# Mutating a minibinder against a Phenylobacterium DSBA-like protein

The target was a DSBA-like thioredoxin domain-containing protein from an unclassified Phenylobacterium, possibly a single domain of it.

Target: MSDEPKEPLELTYYSDVLCVFAYASEVKLKALQEAHGRHLKITRRICDSFGDTAKKIGEGWREKGGWEGYADHVSEIADRFDHIALHGDVWRKVRPASSYSAHLLLKALEVAGADEQRLGNAAWALREAFFAGAADIGRWDVQRDVLRNAGIQLDAAEAAIGDGRAFAALAADLTAAEEQKIEGSPSFVLPDDRQKLYGDVGFRILDTNVRERLRRPEAGEPAWC

Starting 90-residue binder: GVKTYTVNVEDDDGNVTPVVMSLDDENEEISELKIVGENLSEEQAEKVTEAVFEVADEKVPLPVEIKLKDDKYDMKFKGKIDIDELLELL

At the starting site, binder strand 4 paired with the target backbone at R194, K196, Y198 and D200. Binder helix 1 lay against the target helix carrying R204, T208, N209 and E212, and the following binder loop reached R215 and R216. All structures and binding changes were computed, with none measured. Each variant was built on and compared with the working design, the best obtained up to that point.

## 1. E46Q

The E46Q variant was predicted to bind more strongly than the starting design. In helix 1, E46 had formed a salt bridge with target R204. Glutamine kept contact with R204, added I205, and hydrogen-bonded to the I205 backbone and T208. Its amide can donate as well as accept hydrogen bonds, which may have helped in this background. E46Q was carried forward.

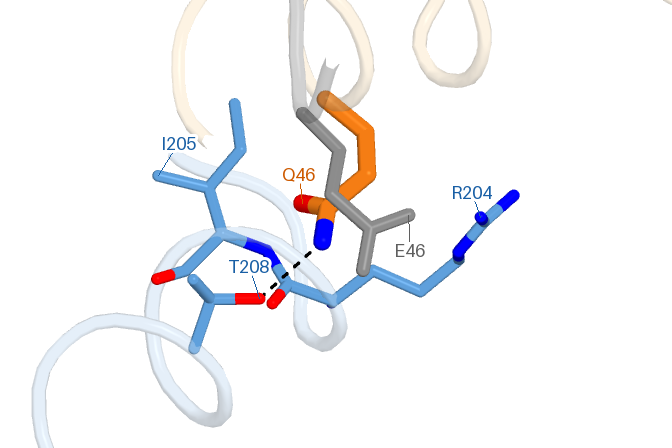
E46Q near R204, I205 and T208, with the old side chain gray, the new one orange and target residues blue. Each close-up shows one of several predicted models, with close polar atoms joined by dashes; a bond that most other predictions lack is treated as absent in the text.

## 2. F53L+A56E

With F53L+A56E, predicted binding was greatly diminished. Binder F53 had rested against target T208, N209 and E212, whereas leucine only grazed the first two. Loop residue A56 had brushed target R216, and glutamate found no lasting partner. Binder residues 53, 57 and 62 also lost contacts with R216. The smaller leucine may have covered the helix poorly, although the mutations were not separated.

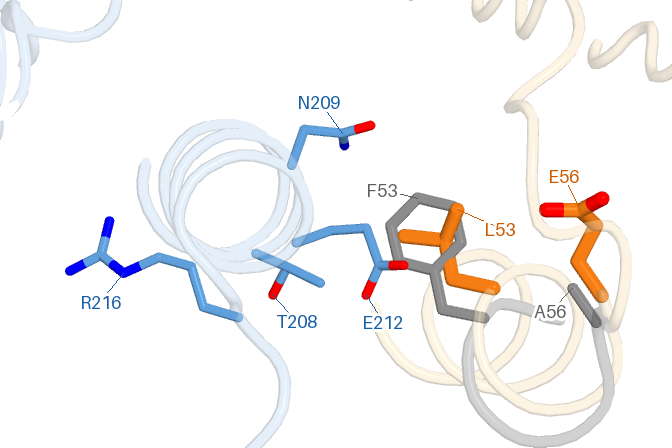
F53L+A56E with target T208, N209, E212 and R216.

## 3. L68V+K69I

For L68V+K69I, the prediction was better binding. V68 kept the backbone bonds to target Y198 and D200 and the contact with V201, and now also packed against D200. I69 lost lysine's hydrogen bond to Y198 but stayed against that residue. Both β-branched side chains favor strands and may have steadied the pairing.

In helix 1, E42 gained contact with target G202 and A45 with I205, while Q46 traded its earlier hydrogen bonds for one to R204. Both mutations joined the working design.

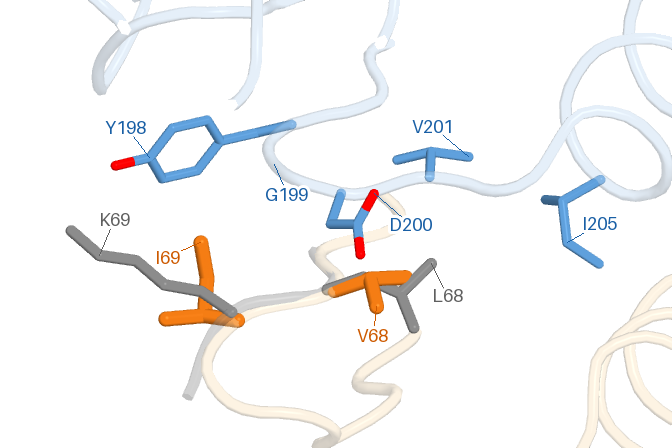
L68V+K69I with target Y198, G199, D200, V201 and I205.

## 4. K67R

The computed binding verdict for K67R was essentially no change. Like lysine, arginine at this strand 4 position formed a salt bridge with target E183 and lay against Y198, so either long, positive side chain appeared suitable. Binder E65 was no longer close to the like-charged E183, without evident benefit. K67 was retained.

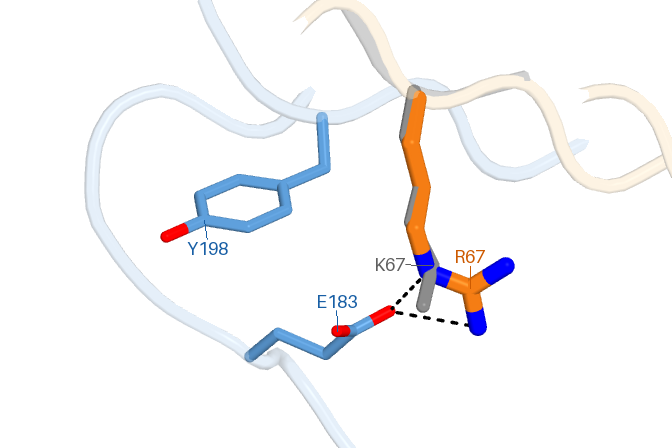
K67R with target E183 and Y198.

## 5. V64Y+E65D

When V64Y+E65D was modeled, the complex was destabilized. Y64 preserved the strand's backbone bonds to target R194 and K196 and added hydrogen bonds to Q195 and N209. D65, like glutamate, touched K196. However, binder T49 lost contact with T208, and D57 lost its backbone bond to R216. The bulky tyrosine may have disturbed the neighboring helix contacts, or aspartate, a poor strand former, may have contributed.

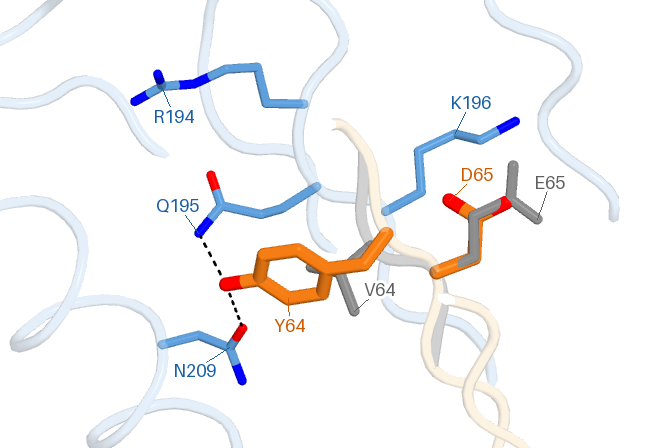
V64Y+E65D with target R194, Q195, K196 and N209.

## 6. E42K+D57G

The E42K+D57G variant was expected to bind more weakly than the working design. In helix 1, E42 had contacted target G202 and R204, but lysine made no sustained contact, plausibly because an acid better suits the vicinity of R204. G57 lost the loop's backbone bond to R216. Binder A45 and T49 also lost their contacts, and Q46 switched from R204 back to bonding with I205 and T208.

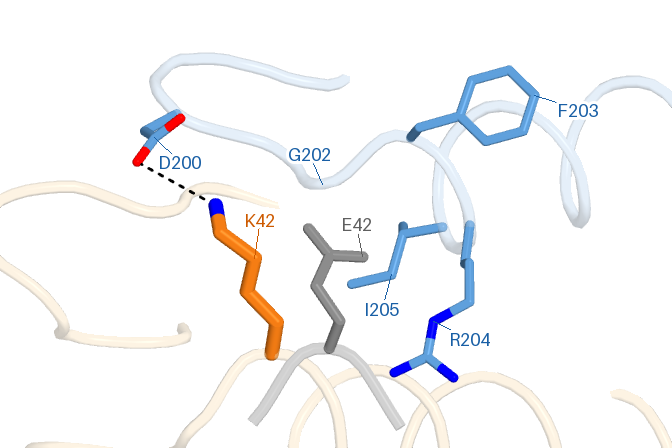
E42K with target D200, G202, F203, R204 and I205.

## 7. E42L+K67Y

E42L+K67Y sharply diminished predicted binding. L42 did not engage the target, and the binder's Q46 hydrogen bond to R204 and T49 contact with T208 disappeared. Y67 lay against target E183 and Y198 but could not form a salt bridge. Charged contacts in both the helix and the strand may have mattered, but this variant could not apportion the loss.

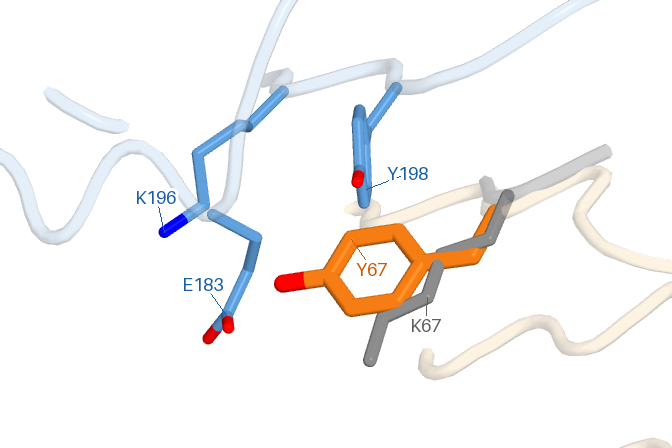
K67Y with target E183, K196 and Y198.

## 8. F53Y+D57G

For F53Y+D57G, the likely result was no change in binding. Y53 remained against target N209 and E212 and hydrogen-bonded to Q195 and N209, but lost T208 and the backbone bond to R216. G57 kept its own backbone bond to R216, while binder E58 lost its salt bridge with R215. These gains and losses may have offset one another. Neither mutation was kept.

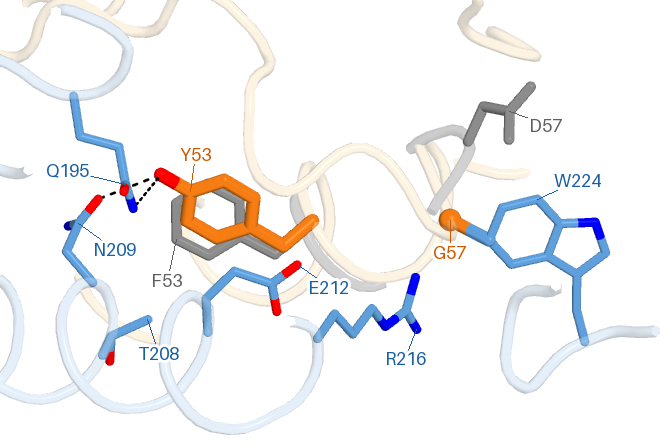
F53Y+D57G with target Q195, T208, N209, E212, R216 and W224.

## 9. Q46E+K59D

With Q46E+K59D in the binder, computed binding held steady. E46 restored a salt bridge with target R204 in place of glutamine's hydrogen bond, and loop residue 59 only skimmed R216 with either charge. Glutamine's earlier advantage may have depended on the bonds to I205 and T208, which the working design no longer made, although K59D could have masked a difference. The working design was unchanged.

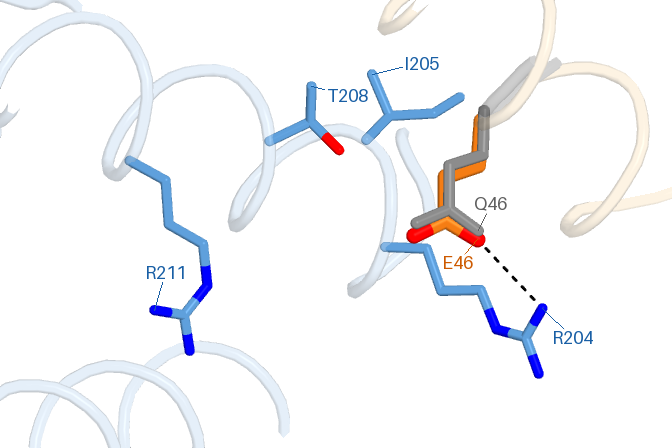
Q46E with target R204, I205, T208 and R211.

## 10. I66L+K67L

Modeling I66L+K67L gave a strongly destabilized complex. L66 kept the backbone bonds to target K196 and Y198 and the contact with L197, but lost isoleucine's contact with I205. L67 stayed against Y198 without the salt bridge to E183. Together with variants 4 and 7, this suggested a preference for positive charge at 67, though the loss of β-branching at 66 may also have counted.

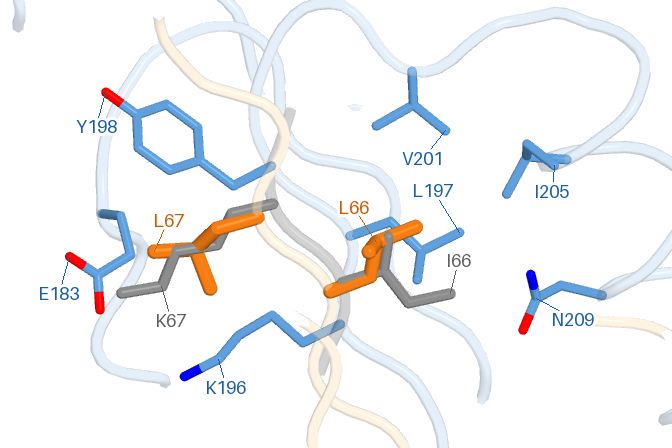
I66L+K67L with target E183, K196, L197, Y198, V201, I205 and N209.

## 11. F53W+D57N

The F53W+D57N variant was predicted to show weaker binding. W53 touched target N209 and E212 but not T208, and lacked the hydrogen bonds tyrosine had made. Residues 53 and 57 both lost their backbone bonds to R216, and binder E58 lost its salt bridge with R215. The larger ring may have fitted less well, but its effect could not be separated from that of D57N.

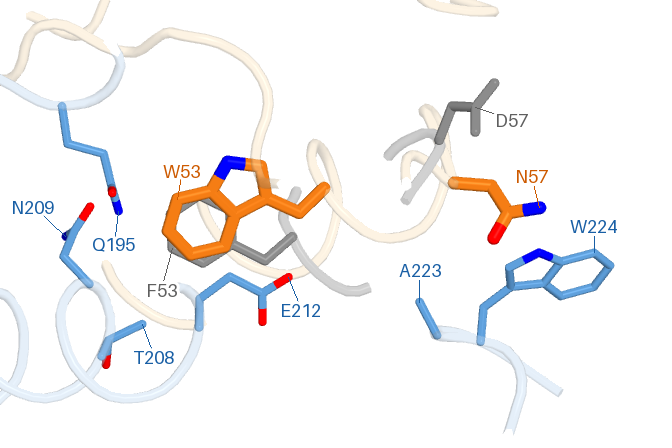
F53W+D57N with target Q195, T208, N209, E212, A223 and W224.

## 12. E42L

E42L alone diminished predicted binding. Leucine lost target R204 and made only marginal contact with G202. As in variant 6, binder A45 and T49 lost their contacts and Q46 switched to I205 and T208, suggesting that E42 helped position helix 1. The decline was smaller than in variant 7, implying an additional cost from K67Y there.

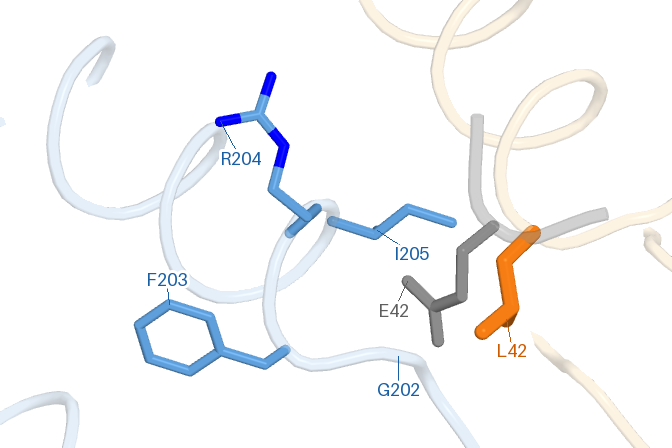
E42L with target G202, F203, R204 and I205.

## 13. A45G+P63F

The prediction for A45G+P63F was better binding. In strand 4, P63 had only brushed target R194, whereas phenylalanine lay against both D193 and R194. G45 largely gave up alanine's contact with target I205, and binder I66 lost that contact too, while E65 no longer sat near E183. The ring's broader coverage of the target loop was a plausible source of the gain, but neither mutation was tested alone. Both entered the working design.

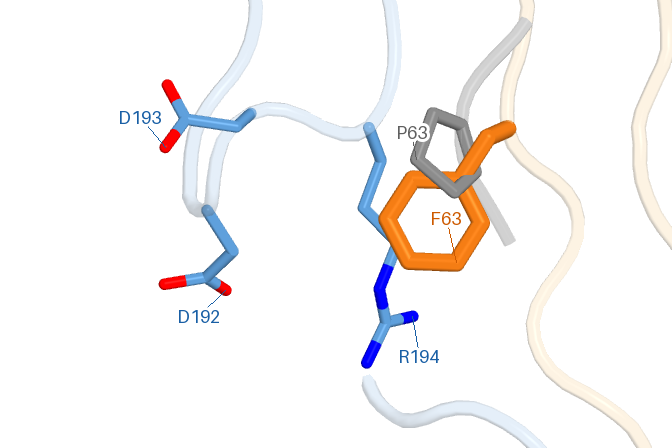
P63F with target D192, D193 and R194.

## 14. T49N+K59N

The modeled verdict for T49N+K59N was steady binding. In helix 1, N49 exchanged threonine's contact with target T208 for a hydrogen bond to N209, apparently an even trade. N59 lost a marginal contact with R216, consistent with a minor role for this position. The mutations were not adopted.

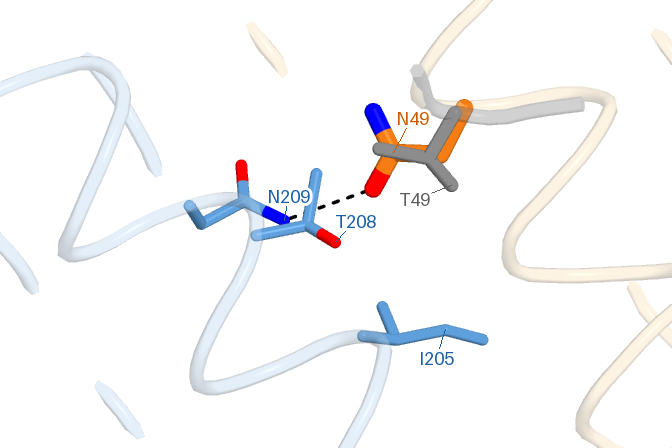
T49N with target I205, T208 and N209.

## 15. E50L+F63L

When E50L+F63L was modeled, the complex was severely destabilized. Binder E50 had touched target T208 from helix 1, and F63 had covered D193 and R194. The variant could not be placed reliably on the target, so no new contacts could explain the result or assign it to either mutation. It was discarded.

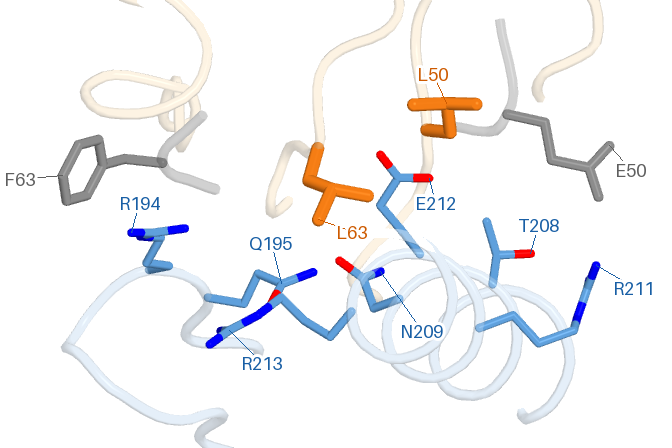
E50L+F63L laid onto the earlier design's pose, with target R194, Q195, T208, N209, R211, E212 and R213.

## Final design and target preferences

The best design was variant 13, carrying A45G+E46Q+P63F+L68V+K69I. It was predicted to bind far better than the starting design, with a confidently modeled interface.

Final binder: GVKTYTVNVEDDDGNVTPVVMSLDDENEEISELKIVGENLSEEQGQKVTEAVFEVADEKVPLFVEIKVIDDKYDMKFKGKIDIDELLELL

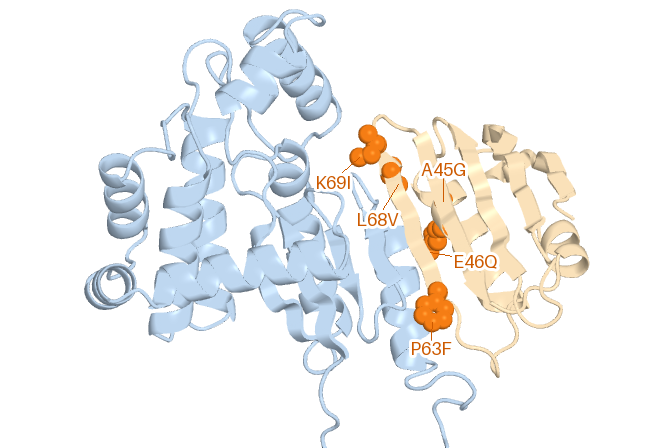
The final complex, with the target pale blue, the binder pale orange and side chains differing from the start as orange spheres.

The predictions favored a binder strand paired with target R194 through D200, with β-branched residues at 64, 66, 68 and 69. They also favored phenylalanine at 63 against D193 and R194, and lysine or arginine at 67 facing E183.

Along helix 1, they favored glutamate at 42 near G202 and R204, glutamine or glutamate at 46 for R204, a small polar residue at 49, and phenylalanine or tyrosine at 53 over N209 and E212. The final interface also included binder E50 against target T208, E58 with R215 and R216, Y73 against I205, and a salt bridge from D71 to R80.

Leucine at 42 was disfavored on its own. Evidence against lysine at 42, leucine or tryptophan at 53, uncharged residues at 67, and the V64Y+E65D and E50L+F63L pairs came only from double mutants. Extra hydrogen bonds did not ensure better predicted binding when neighboring contacts were lost.